The target is a STAS-like domain-containing protein from Methanomicrobiales.

Target sequence: MNASPETGSTVIEVARVIGPRCVEEEDGRRLMALIRPVLLAGKEVELDFAGVESISVPFLAEAVGRLLEVVPLEEILRRLVVNHMTVRDVQALRYTLEHAGGARDDRDTPPPGYG

Starting minibinder, 94 residues: HEEEELKEKVKERSLKILERFEKLIEIAPDPRMVYRVYFKIMMQNGDLADLLVAILNGDEKAEFDYEKLEKIVEKVEEQVEELEEKVEEALKQQ

In silico complex, binder last:
């Protein structure tokens, strides 16, 4: 538990809790298990990707995309803060959230040029 | 040609937006205040994010609606300016 100035904030250091390679669905589910209760409690969560060397769409789909099953997109955007994502990583996350809401068979397909 | 000039200007302004975010992340007393705005802007303006990725990848074949993008860029530039003012204020409170 970090010592945030605001008592409702939670910082998750992804490289520490998952590892430098965020590529497996199982790792995504582990991260989601940490994110979900904080968001359901109506609190902010910060994901710090410092030290993460690779991020896959299957990981993002499980870690963040599946949150749409229980949390509205507007609330995710309001309460989720993501550090150290490049614009490429943000694009991949956006595509993940769009495909999760669209229920397509190719939900794990990365955007053009991601990888 | 005027279409080519618009394309070049929009590309330049889009890269400048990214550079402004990167600078703010470096100087802000709490970079979270910058990341929150950056994340929201890129998530809500996917056409801008796609243009930026195409530029960074050197993808000369990607086609974009530069008239639409110019409007997006103008709006985002206003948001970045507001963020820059907030970061400056936060630095005074250190």
């Amino acid at each position: 538990m970090n010592a945030s100035p605001e008592t409702g904030s939670t910082v998750i250091e992804v490289a520490r809790v998952i590892g430098p390679r965020c590529v497996e669905e199982e790792d995504g589910r582990r991260l989601m298990a940490l994110i979900r209760p904080v968001l359901l409690a109506g609190k902010e969560v910060e994901l710090d990707f410092a030290g993460v060397e690779s991020i896959s769409v299957p990981f993002l789909a499980e870690a963040v995309g599946r949150l749409l099953e229980v949390v509205p997109l507007e609330e995710i955007l309001r309460r989720l803060v993501v550090n150290h994502m490049t614009v490429r990583d943000v694009q991949a996350l956006r595509y993940t959230l769009e495909h999760a809401g669209g229920a397509r068979d190719d939900r794990d397909t990365p955007p053009p040029g991601y990888g | 040609h005027e279409e080519e000039e618009l394309k070049e200007k929009v590309k330049e302004r889009s890269l400048k937006i990214l550079e402004r975010f990167e600078k703010l992340i470096e100087i802000a007393p709490d970079p979270r205040m910058v990341y929150r705005v950056y994340f929201k802007i890129m998530m809500q303006n996917g056409d801008l994010a796609d243009l930026l990725v195409a530029i960074l990848n050197g993808d000369e074949k990607a086609e974009f609606d530069y008239e639409k993008l110019e409007k997006i860029v103008e709006k985002v530039e206003e948001q970045v300016e507001e963020l820059e003012e907030k970061v400056e204020e936060a630095l005074k409170q250190q």

All the structures and binding outcomes here were computed, and none came from a measurement.

## Round 1: Leu56 to Val

With Leu56 changed to Val, the binder ended up with far worse predicted binding. In the binder's third helix, Leu56 had made a backbone hydrogen bond to target Arg88, whereas Val56 hardly reached that residue. Binder Met43 also came off target Val90. Valine branches close to the backbone and suits helices less well than leucine, so it may have disturbed the local geometry. The starting sequence remained the working design.

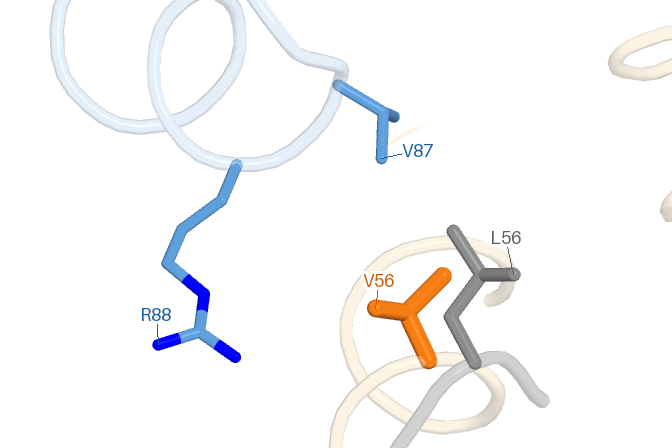
Leu56 to Val, with the old side chain in gray, the new one in orange, and target Val87 and Arg88 in blue. Only one of the repeated predictions is pictured each time, with dashes for its possible hydrogen bonds; a bond that most other predictions lack is treated as absent in the text.

## Round 2: Asp50 to Glu

The Asp50 to Glu variant underperformed the working design in predicted binding and was dropped. From the third helix, Asp50 had formed a hydrogen bond to target Gln91 and a salt bridge with target Arg94. Glu50 only grazed Gln91. The charge was the same, so the extra methylene probably carried the carboxylate out of position.

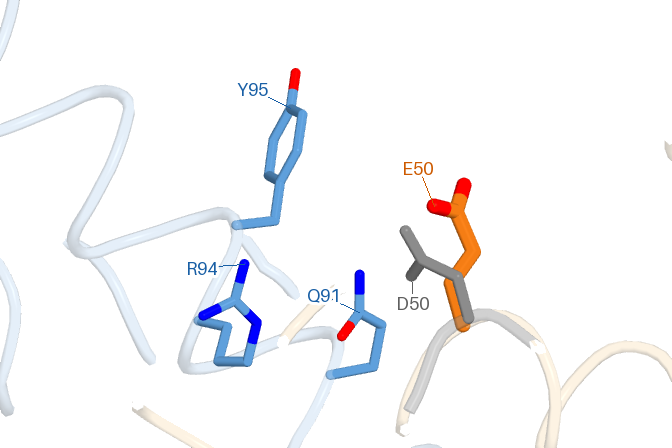
Asp50 to Glu, shown with target Gln91, Arg94 and Tyr95.

## Round 3: Tyr35 to Phe

Changing Tyr35 to Phe left the working design as the far better predicted binder. Tyr35, in the second helix, had rested against target Asn83 and His84, but the variant could not be placed reliably on the target. That suggests the hydroxyl matters beside this polar patch, although the tyrosine's contacts included no hydrogen bond to explain why.

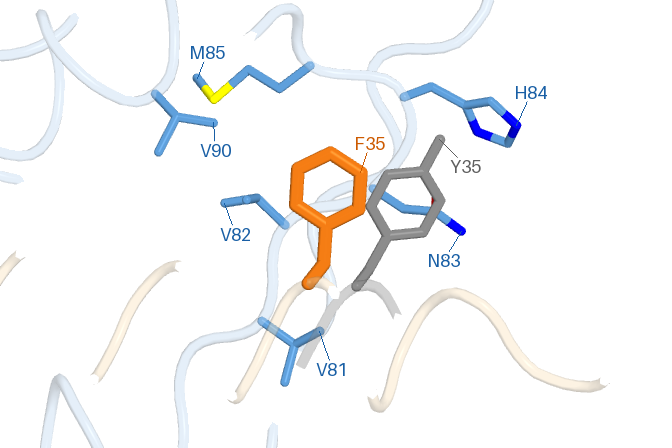
Tyr35 to Phe, with target residues including Val82, Asn83, His84 and Met85.

## Round 4: Asn57 to Gly

Asn57 to Gly gave a binder predicted to be looser than the working design, and it was set aside. Asn57, in the third helix, had hydrogen-bonded to target Arg88, which Gly57 scarcely met. Glycine has no side chain to offer and tends to destabilize helices, and either effect could have contributed.

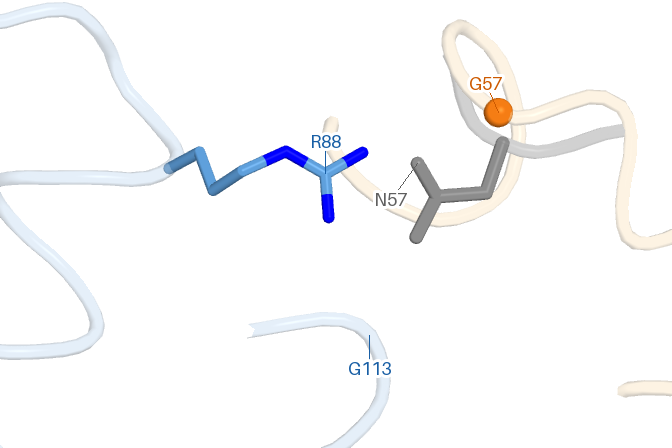
Asn57 to Gly, shown with target Arg88 and Gly113.

## Round 5: Val53 to Ala

In terms of predicted binding, Val53 to Ala was a large step backward. Val53 had reached from the third helix to sit against target Val87, Arg88 and Gln91. With alanine, no dependable arrangement of the complex emerged. A lone methyl group was probably too small to cover this part of the target helix, and valine stayed.

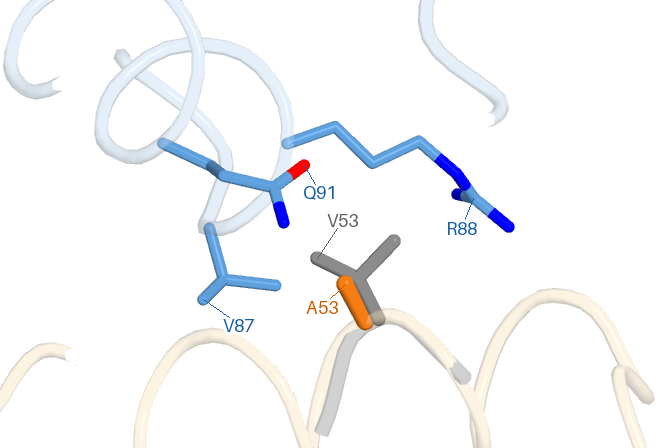
Val53 to Ala, with the variant laid onto the earlier design's pose beside target Val87, Arg88 and Gln91.

## Round 6: Val53 to Ile

Binding-wise, the Val53 to Ile variant was predicted to be impaired, and it was not kept. Ile53 held on to target Gln91 but lost Val87 and Arg88, and the binder shifted on the target.

Binder Leu18 and Glu22 now met target Val87, and binder Tyr35 hydrogen-bonded to the backbone of target Met85. In exchange, the binder lost Met43's packing with target Val90, Leu52's with target Val87, and Asp50's hydrogen bond to target Gln91. The site seems to have been sized closely for valine.

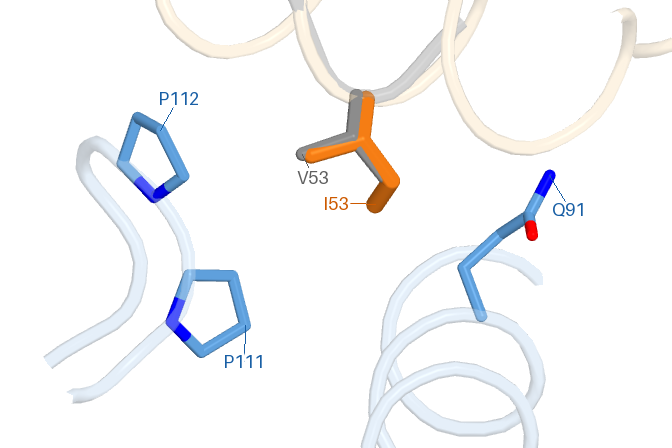
Val53 to Ile, with the old binder laid onto the new pose beside target Gln91, Pro111 and Pro112.

## Round 7: Tyr38 to Pro

As for Tyr38 to Pro, predicted binding ended up far worse, and the change was discarded. Tyr38 had hydrogen-bonded to the backbone of target Val87 and leaned on target Val90. The variant's position on the target was uncertain. Proline removes both ring and hydroxyl, and it lacks the backbone NH that a helix relies on, so it may also have distorted the binder's second helix.

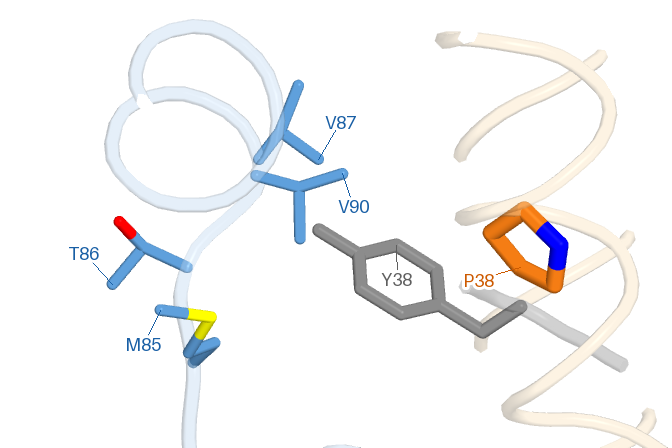
Tyr38 to Pro, shown with target Met85, Thr86, Val87 and Val90.

## Round 8: Met42 to Leu

The Met42 to Leu variant outperformed the working design in predicted binding and took its place. In the second helix, Met42 had touched target Val90, while Leu42 lay against Val87 as well. Leucine is also hydrophobic but less flexible, which may have suited these valines.

Nearby, binder Arg36 gained a salt bridge with target Glu46, binder Tyr38 a hydrogen bond to the backbone of target Met85, and binder Phe39 contact with target Val81. Tyr38 left target Val90, and binder Met43 left target Leu97. The benefit may have come partly from this wider resettling.

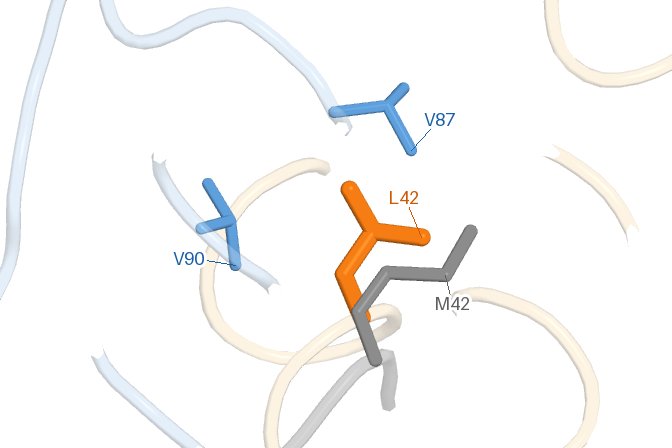
Met42 to Leu, shown with target Val87 and Val90.

## Round 9: Tyr35 to Leu

Against Tyr35 to Leu, the working design remained the better predicted binder by a wide margin. Leu35 kept contact with target Asn83 but not His84. The contacts just gained by binder Arg36, Tyr38 and Phe39 disappeared, although Met43 regained target Leu97. Taken with the phenylalanine result, this suggests that neither a bare ring nor aliphatic bulk could stand in for tyrosine.

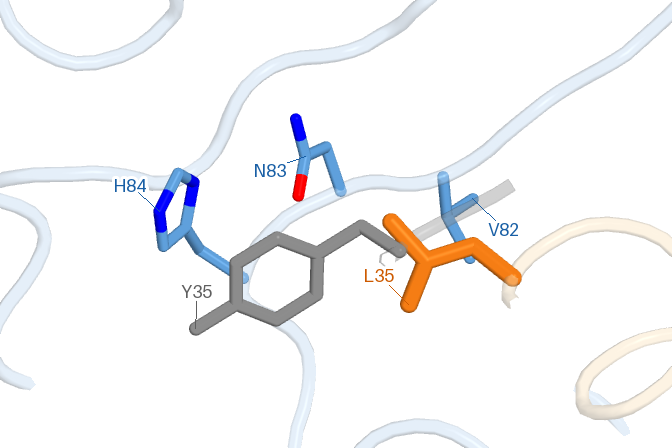
Tyr35 to Leu, shown with target Val82, Asn83 and His84.

## Round 10: Phe39 to Tyr

Phe39 to Tyr came out as a looser predicted binder than the working design and was dropped. Phe39, in the second helix, had contacted target Val81, Val82, Val90 and Leu93. Tyr39 kept all but Val81, and binder Arg32 gained packing against target Glu46. A hydroxyl at the far end of a rigid ring may have been awkward to fit among these nonpolar side chains.

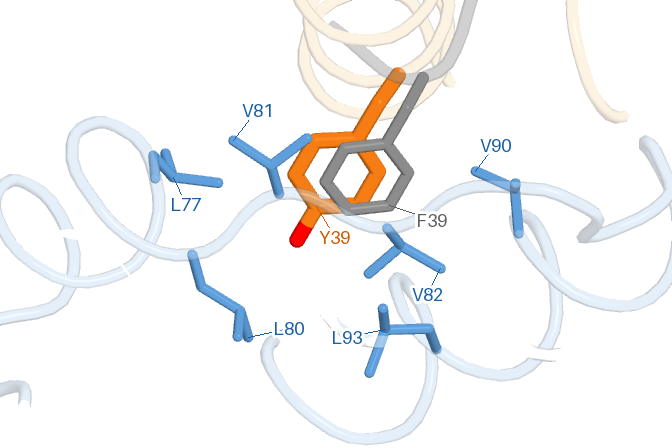
Phe39 to Tyr, with target residues including Val81, Val82, Val90 and Leu93.

## Round 11: Ala49 to Val

For predicted binding, Ala49 to Val was an improvement over the working design, and it was carried forward. Ala49, in the third helix, had only brushed target Val87 and Gln91, whereas Val49 packed against Gln91. Binder Met43 picked up target Leu93, while binder Phe39 lost target Val90. The added methyl groups probably filled space that alanine had left open.

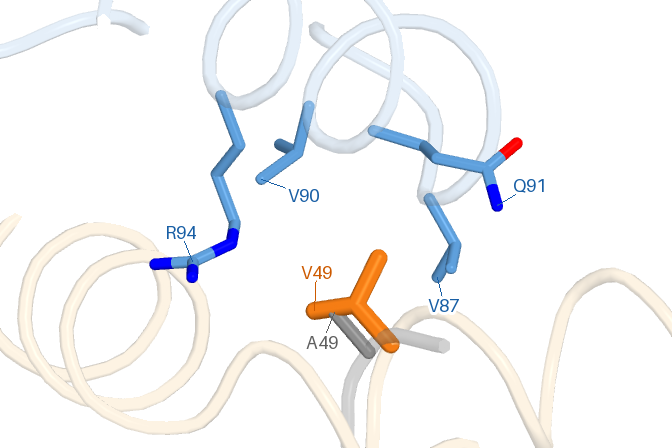
Ala49 to Val, shown with target Val87, Val90, Gln91 and Arg94.

## Round 12: Phe39 to Ser

Modelled binding improved with Phe39 to Ser, which joined Leu42 and Val49 in the working design. Ser39 gave up the ring's contact with target Leu93, but stayed against Val81 and Val82 and added a hydrogen bond to the Val82 backbone.

Next door, binder Lys40 gained a salt bridge with target Glu44 and a hydrogen bond to the backbone of target Arg78, while binder Met43 stopped packing against target Arg94. Even a strand with nonpolar side chains has a polar backbone. Serine's short reach seems to have suited that backbone, and removing the ring may have let Lys40 approach.

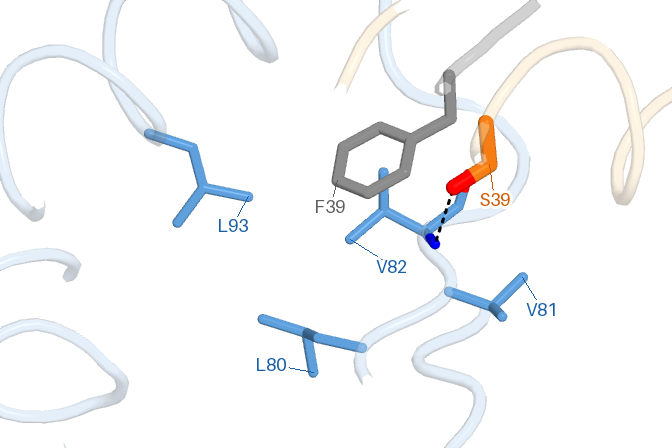
Phe39 to Ser, shown with target Leu80, Val81, Val82 and Leu93.

## Round 13: Met43 to Phe

With Met43 changed to Phe, the binder was predicted to bind worse, so methionine stayed. From the second helix, Met43 had nestled against target Leu77, Val82 and Leu93, with its backbone hydrogen-bonded to target Arg94. Phe43 kept all of that and added target Leu80 and Val90. However, binder Ser39 lost its packing with Val82, and binder Lys40 its salt bridge with target Glu44. The stiff ring may have made its extra contacts at its neighbors' expense.

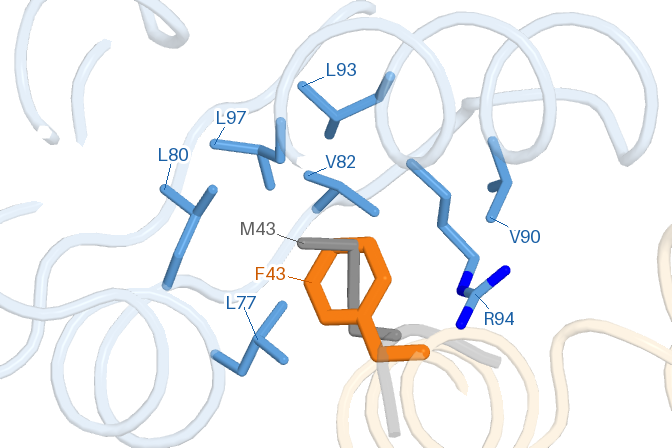
Met43 to Phe, with target residues including Leu77, Leu80, Val82, Val90 and Leu93.

## Round 14: Gln44 to Ser

The Gln44 to Ser variant roughly matched the working design in predicted binding and was not adopted. Gln44, in the second helix, had made only glancing contact with target Leu77, Arg78 and Arg94, and Ser44 just skimmed Arg94. There was apparently little to gain or lose by shortening it.

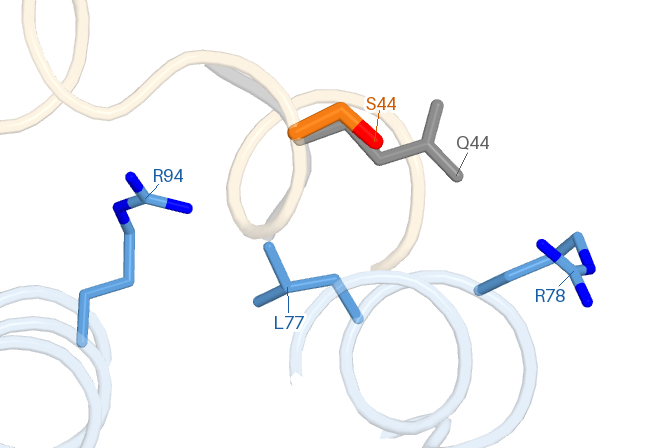
Gln44 to Ser, shown with target Leu77, Arg78 and Arg94.

## Round 15: Leu42 to Ile

Changing Leu42 to Ile left the working design as the better predicted binder. By this stage Leu42 packed only against target Val90, and Ile42 did the same. The losses lay elsewhere: binder Tyr38's hydrogen bond to the backbone of target Met85, and binder Leu52's contact with target Val87. Moving the branch point nearer the backbone may have altered how the binder's helices sat.

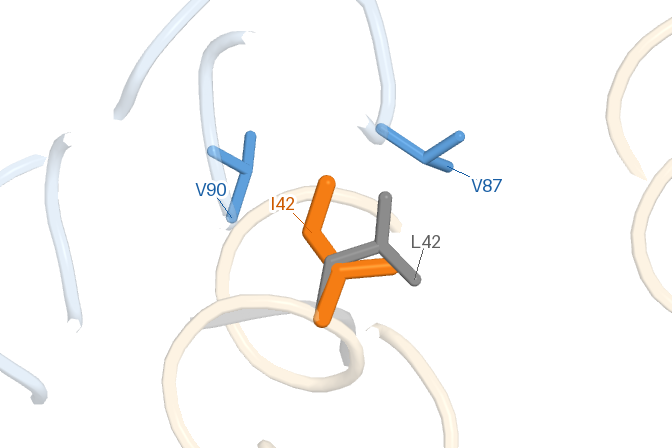
Leu42 to Ile, shown with target Val87 and Val90.

## Round 16: Val53 to Tyr

Val53 to Tyr was computed to bind more loosely than the working design and was not kept. Tyr53 retained target Arg88 and Gln91 and hydrogen-bonded to the backbone of Pro112, Gly113 and Tyr114 in the target's tail. It lost target Val87, which binder Leu56 now touched. Bonds to a probably flexible tail may have been poor compensation for valine's close fit.

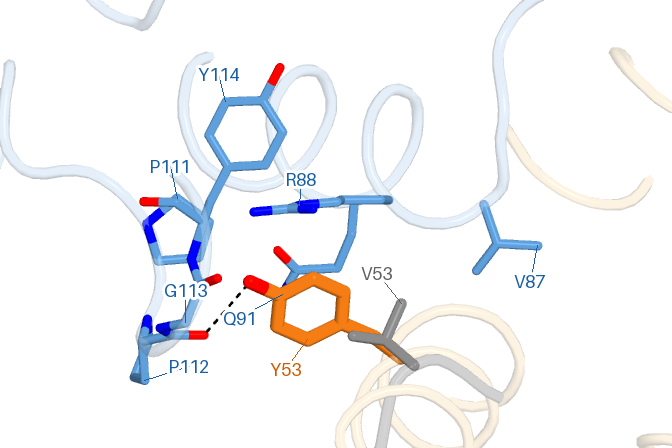
Val53 to Tyr, with target residues including Val87, Arg88, Gln91, Pro112, Gly113 and Tyr114.

## The final design and what the predictions favor

The best design combined Met42 to Leu, Ala49 to Val and Phe39 to Ser. It was predicted to bind far better than the start, with a confidently modelled interface.

Final sequence: HEEEELKEKVKERSLKILERFEKLIEIAPDPRMVYRVYSKILMQNGDLVDLLVAILNGDEKAEFDYEKLEKIVEKVEEQVEELEEKVEEALKQQ

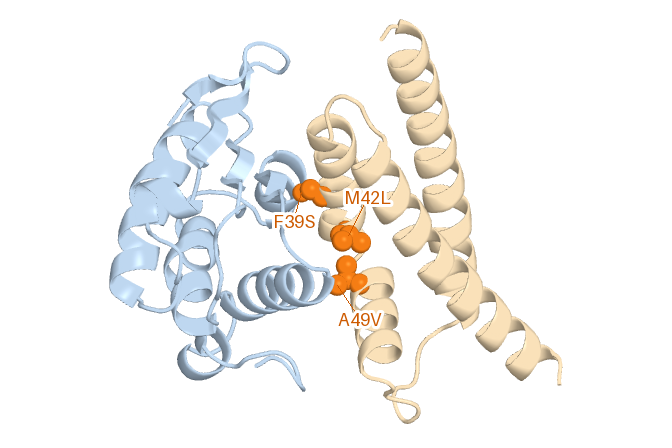
The whole final complex, with the target in pale blue, the binder in pale orange, and side chains that differ from the start as orange spheres.

Against the target helix bearing Val87, Val90 and Gln91, the predictions favor closely sized aliphatic side chains on the binder: leucine at 42 and valine at 49 and 53, with Leu18 and Leu52 also covering Val87. At binder position 43, they prefer flexible methionine to phenylalanine for the patch of target Leu77, Val82 and Leu93.

Along target Val81 to Met85, they favor tyrosine at binder position 35, plus side chains that can bond to the target's backbone, namely Tyr38 and a small, polar Ser39. They also favor keeping the binder's short polar Asp50 and Asn57 for target Gln91 and Arg88. Binder Arg32, Arg36 and Lys40 supplied positive charge opposite target Glu44 and Glu46, though those positions were never varied.

On the binder, the predictions argue against proline at 38 or glycine at 57, an early-branching side chain in place of Leu42 or Leu56, lengthening Asp50, and shrinking or enlarging Val53. They also discourage bulk that wins new contacts while displacing existing ones.